Scientist: Our target is a DUF4160 domain-containing protein from Gemmatimonadota, possibly just one domain of it: MPTVLKTAGFIIRVHGPPREHPPPHVHVERGHDELVVIRLGTATSPPSVWAVYRMRNVDVLRAFRLVETHHALIDAAWRRLHG

The starting design is a minibinder: QVLSEEEFERFFDRVNRRMERFLRENRGRLSPEQREAAIRIAYNFAVEFYKAQSTGGEARAFERFLDQLNQALGPDFDPALKDDLRRIFREAM

Predicted starting complex, target first:
Amino acid sequence: MPTVLKTAGFIIRVHGPPREHPPPHVHVERGHDELVVIRLGTATSPPSVWAVYRMRNVDVLRAFRLVETHHALIDAAWRRLHG
Amino acid sequence: QVLSEEEFERFFDRVNRRMERFLRENRGRLSPEQREAAIRIAYNFAVEFYKAQSTGGEARAFERFLDQLNQALGPDFDPALKDDLRRIFREAM
């Protein structure tokens, strides 16, 4: 599971095939058990929260903003792994 | 008024707990698709609310949240849930 970025205690990961289903998404993890899954946006659709596991609302917001801030890096990593 | 981080967390904990209670009490009546949609609508409401605070758009974000729940749940969107969510919003503002 390639790590795209580590910042502010979060780890942003892109999973490779066959574990990932279109549409594109990322996992943002913190600590042992906190996770948010964020669907990446497209030209016509903003990114969105898909699932949250044991993460407080303020931390979900922080994770979402990190994905927005680093969208180009994340999108490039997704494309590299998924084709 | 922009909520502090503590106020934001308290508000969305209340929203999420009320949503979880509704989903638990109605799991036999709701489809898996309805439950998943309602959960995602609530998570994305937190993001939309946060963004709306910069422009004073909190009430619009809240009404959009209720509209999205109505679209996802249709007749299964209980008036009691809607009333409770409105009360939670009013008390946070």

How does it sit?

Colleague: On helix 1, binder E5 and E9 form salt bridges with target R62 and R56, while F8, E9, F12 and N16 gather around target N57. On helix 2, binder R40, Y43 and N44 meet the target strand around V49. Further along, binder V47 touches target F64, Y50 meets L61 and R65, and K51 pairs with E68. All these structures, and every effect on binding, are computational predictions rather than measurements.

Scientist: For the first round, what does R40T do to target engagement?

Colleague: Predicted engagement is much weaker. Binder R40 packs against target W50 and hydrogen-bonds to its backbone. Threonine may be too short for that, and the variant finds no reliable pose.

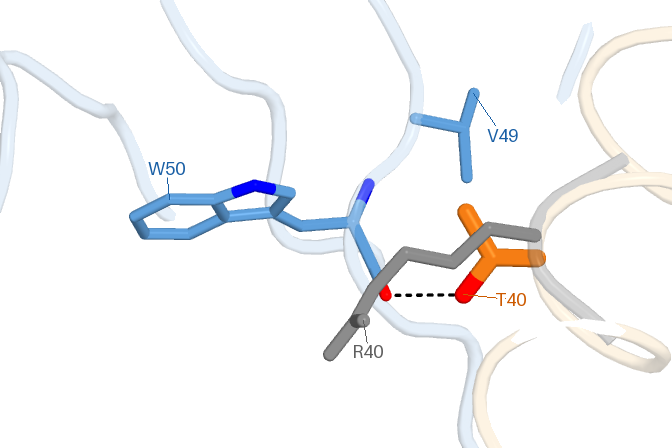
R40T beside target V49 and W50, with the old side chain gray, the new one orange and target residues blue. Here and below, any dashes link polar atoms that lie close in one sampled model; a bond that most other predictions lack is treated as absent in the text.

Scientist: Is E5W expected to enhance or reduce affinity?

Colleague: It is expected to reduce it sharply. Tryptophan cannot replace the glutamate's salt bridge with target R62, and its bulk may also be a problem. The binder's placement becomes uncertain.

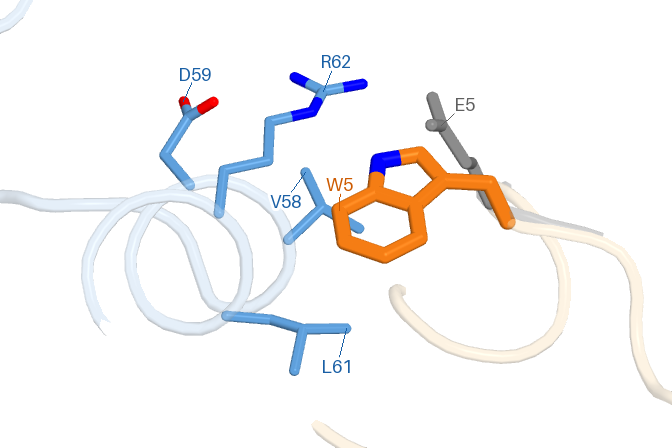
E5W laid onto the earlier pose, near target V58, L61 and R62.

Scientist: Is E9K/Y43F/Y50Q good or bad news for binding?

Colleague: Very bad news in the prediction, with no dependable pose. Lysine puts a positive charge by target R56, phenylalanine drops a hydroxyl near target V49 and V52, and glutamine removes the ring against target L61. Their effects cannot be separated.

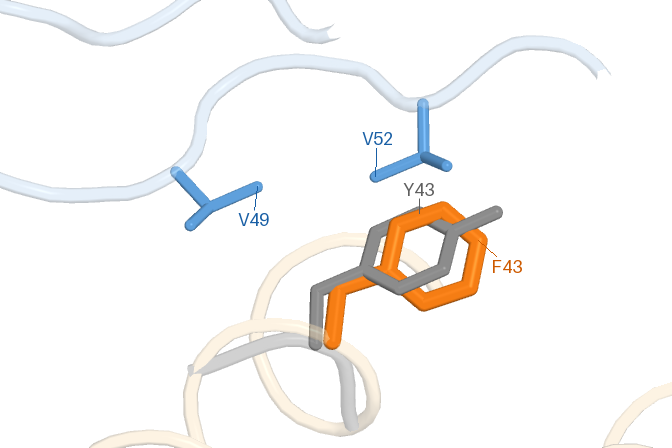
Y43F laid onto the earlier pose, beside target V49 and V52.

Scientist: What follows from V47I/D67A?

Colleague: Stronger predicted engagement, so this becomes the current lead. Binder I47 keeps target F64 and also reaches L61, while binder Y43 picks up target V60. An extra carbon plausibly fills this hydrophobic patch better. Position 67, on binder helix 3, has no lasting target contact either way, though it could still contribute.

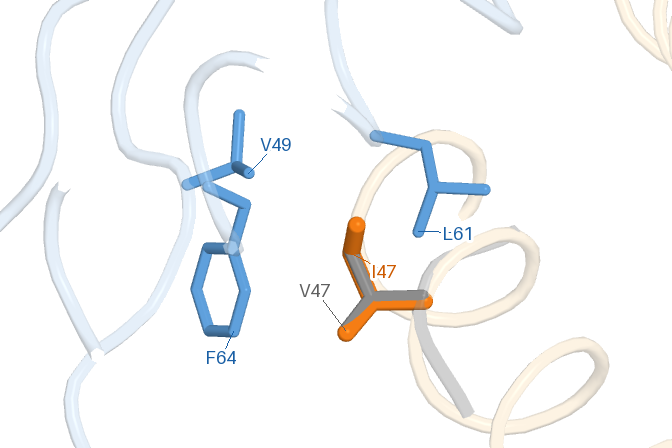
V47I among target V49, L61 and F64.

Scientist: Which way should Y43L move affinity?

Colleague: Upward, by prediction, and we carry it forward. Leucine keeps target V49 and V52 and trades V60 for A51. Binder I47 also reaches target V49, and binder E9 gains a hydrogen bond to target N57. The smaller side chain may let the helices settle closer.

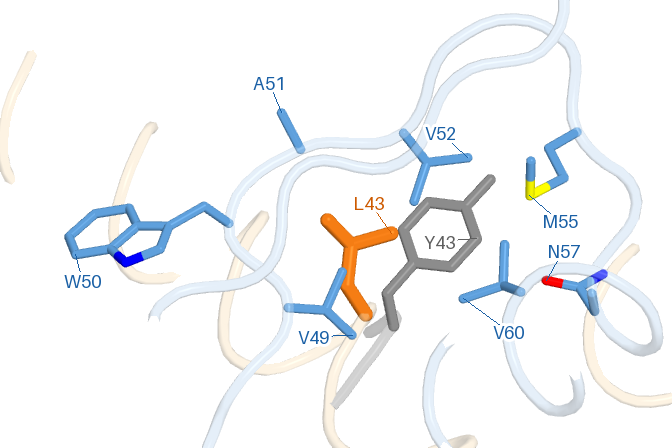
Y43L with target V49, A51, V52 and V60.

Scientist: And the news on E5W/R40M/Y50L?

Colleague: Very bad for predicted binding, and no pose is trustworthy. The substitutions remove the charge facing target R62, the arginine lying on target W50 and the hydrogen bond to target R65. E5W is damaging alone in the starting design, so this says little about the other two.

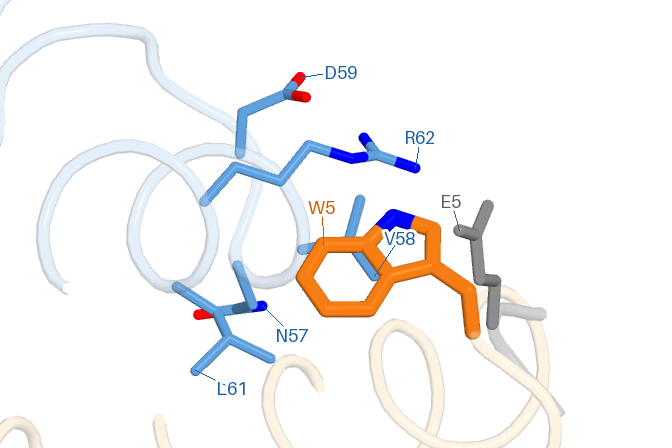
E5W laid onto the earlier pose, near target V58, L61 and R62.

Scientist: What does E9L/R40I/L43F mean for engagement?

Colleague: It is predicted to be far weaker, and the pose shifts. Binder L9 touches only target V58, giving up the R56 salt bridge and the hydrogen bonds to N57 and V58. Binder I40 packs on target V49 through A51, F43 moves toward target N57 and V60, and E5 switches from target R62 to R65. The new packing apparently cannot make up for the lost polar contacts.

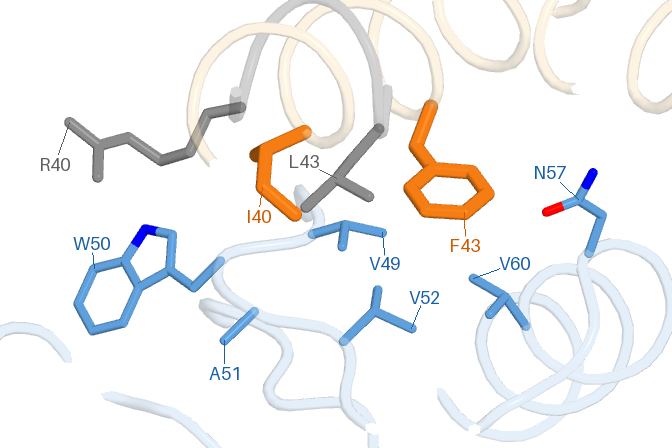
L43F and R40I with target V49, W50, A51, V52, N57 and V60.

Scientist: Would V15L/E20R/D83A raise or lower affinity?

Colleague: It is expected to raise it, giving a new lead. None of these binder positions, two on helix 1 and one on helix 4, holds a target contact before or after, so the contacts don't explain the gain.

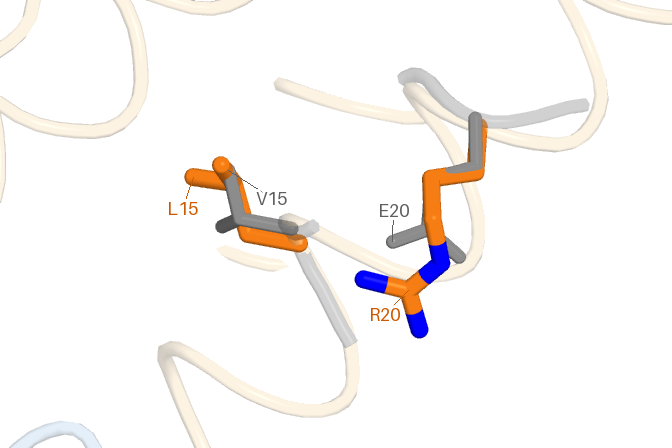
V15L and E20R, with no target residue close enough to draw.

Scientist: Is E9Q/E48A good news or bad?

Colleague: Bad, with weaker binding predicted. Binder Q9 keeps the backbone hydrogen bonds to target N57 and V58, but a further bond to N57 goes, as do those from binder D13 and N16. Binder position 48 stays out of steady contact. I suspect the network around N57 loosens.

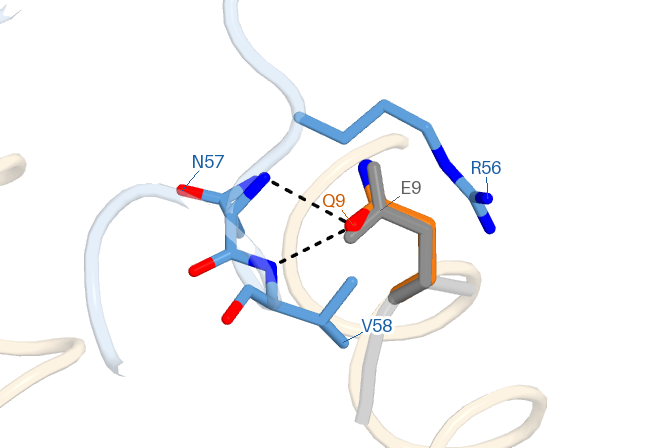
E9Q beside target R56, N57 and V58.

Scientist: How does engagement respond to E5W/F8L/N44K?

Colleague: It is predicted to fall steeply, leaving no credible pose. Besides repeating E5W, this removes the ring against target N57 and V58 and replaces the asparagine that bonds to the backbone of target V49. Neither F8L nor N44K can be judged alone.

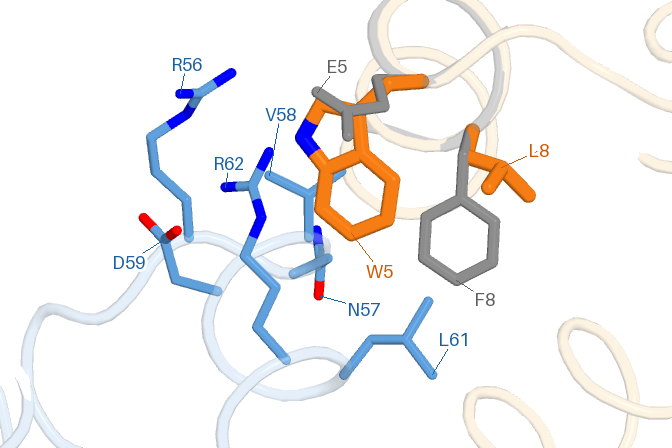
E5W and F8L laid onto the earlier pose, near target N57, V58, L61 and R62.

Scientist: Should E5Q/E9N/K51R enhance or reduce affinity?

Colleague: A large reduction is expected, with the placement unresolved. Both binder acids become neutral amides beside target R62 and R56, while position 51 stays positive opposite target E68. Lost charge complementarity is a plausible cause, though no substitution is isolated.

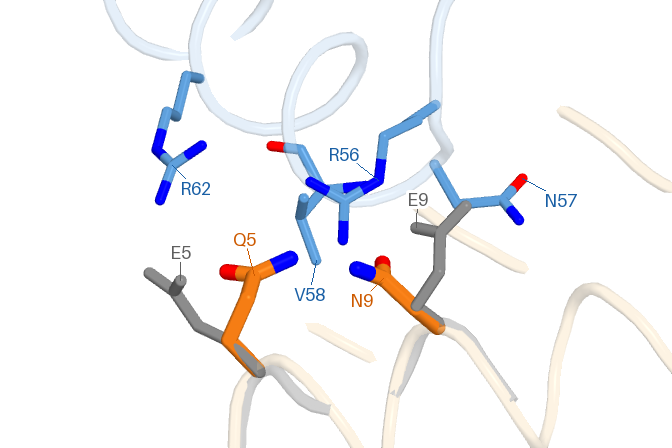
E9N and E5Q laid onto the earlier pose, near target R56, N57, V58 and R62.

Scientist: What is the news for E9Q/R17E?

Colleague: Bad, as predicted binding weakens. Binder Q9 retains its backbone bonds and adds packing on target V58, but it and binder D13 each lose a hydrogen bond to target N57. Binder residue 17 makes no steady contact with either charge.

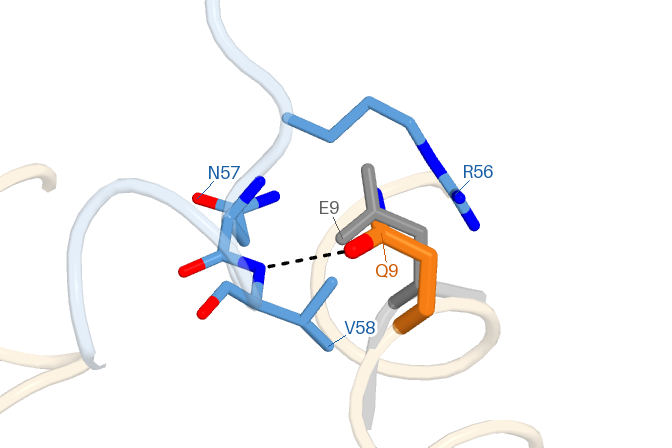
E9Q with target R56, N57 and V58.

Scientist: What does E9Q do by itself?

Colleague: It makes predicted engagement far weaker. The same two bonds to target N57 vanish, and binder N44 loses its packing on target S48. Glutamine is nearly glutamate's shape, so I infer that the acid matters, both to accept hydrogen bonds and to complement target R56. The contacts don't settle why the paired versions suffer less.

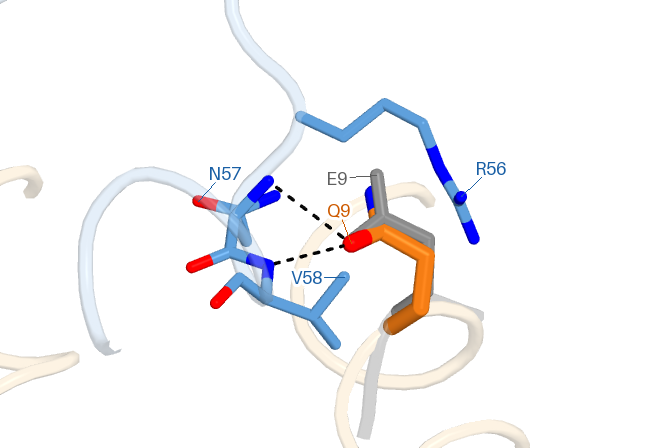
E9Q against target R56, N57 and V58.

Scientist: Does F8G/E9R/R40Q point to higher or lower affinity?

Colleague: Much lower, by prediction, with no convincing pose. Glycine removes the ring on target N57 and V58 and can destabilize a helix. Arginine brings like charge toward target R56, and glutamine shortens the side chain reaching target W50. Any of these could contribute.

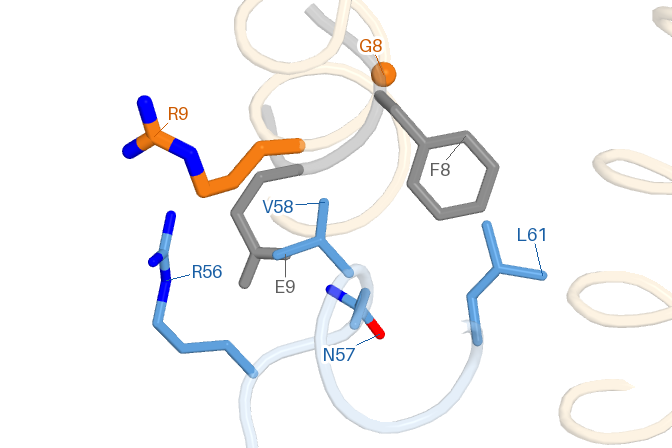
E9R and F8G laid onto the earlier pose, near target R56, N57, V58 and L61.

Scientist: Is E9D/F12A/L43Y good or bad news?

Colleague: Good news for predicted binding, and it becomes the current lead. Binder D9 keeps the backbone bonds to target N57 and V58 and forms a salt bridge with R56, which E9 no longer makes in the preceding lead. Binder A12 still touches target N57, and Y43 regains target V60 in place of A51. Binder E5 adds a bridge to target R65, while I47 loses target V49. A shorter acid and a smaller neighbor may fit better around N57, but no one substitution earns the credit.

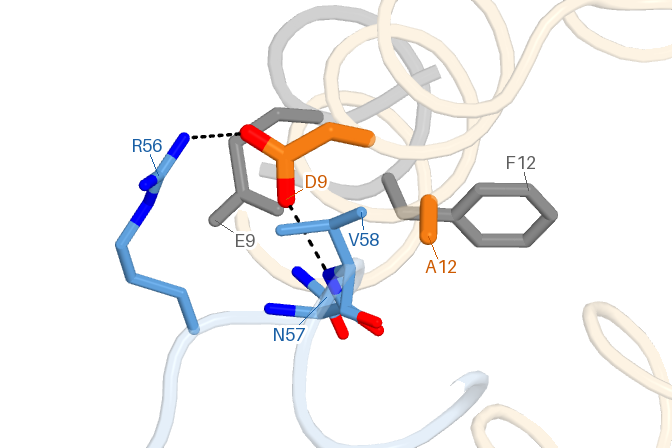
E9D and F12A beside target R56, N57 and V58.

Scientist: What is the consequence of F8Y/D13S?

Colleague: Probably little change in predicted engagement, so the lead stays. Binder Y8 packs on target N57, V58 and L61 just as phenylalanine does. Binder S13 hydrogen-bonds to target N57, which the aspartate only grazes, without evident benefit.

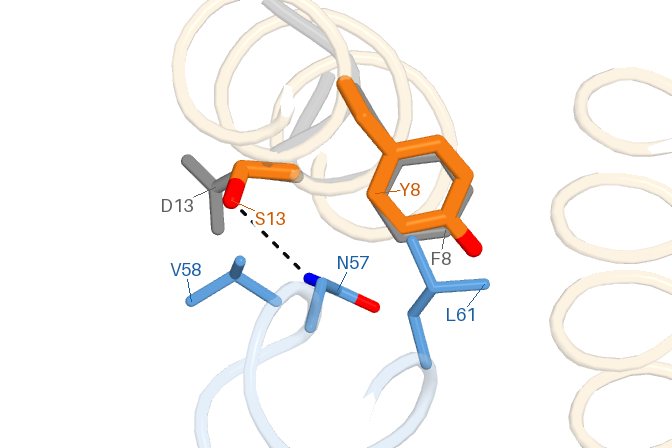
F8Y and D13S near target N57, V58 and L61.

Scientist: Which design comes out best overall?

Colleague: The one carrying E9D/F12A/V15L/E20R/V47I/D67A/D83A, with tyrosine restored at 43. Its modelled interface is confident, and it is predicted to bind far better than the start: QVLSEEEFDRFADRLNRRMRRFLRENRGRLSPEQREAAIRIAYNFAIEFYKAQSTGGEARAFERFLAQLNQALGPDFDPALKADLRRIFREAM

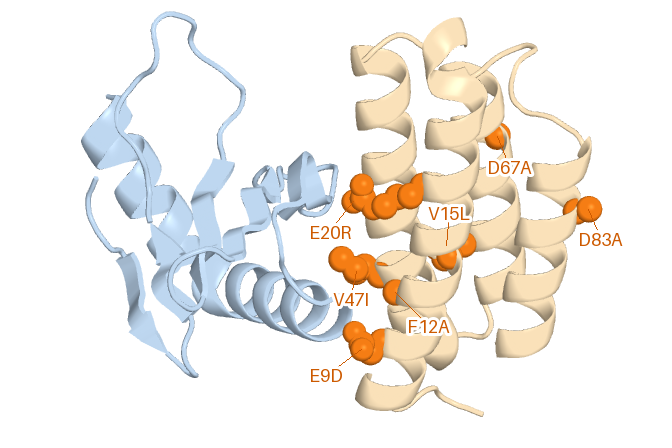
The whole final complex, target pale blue and binder pale orange, with side chains that differ from the start as orange spheres.

Scientist: So what does this target want from a binder?

Colleague: The predictions favor acids at binder positions 5 and 9, facing target R62, R65 and R56, with residue 9 also bonding to the backbone of target N57 and V58. They favor an aromatic ring at binder 8 and arginine at 40 against target W50. Hydrophobic packing suits binder 43, where leucine and tyrosine each appear in improved designs, and 47, with isoleucine on target F64. Alanine suffices at 12 in the final combination.

The best design also keeps binder N16 bonded to target N57, N44 on the backbone of target V49, Y50 on target L61 and K51 paired with target E68, though none is tested alone. The predictions argue against tryptophan at 5, threonine at 40 and giving up the negative charge at 9, even for a similarly shaped amide.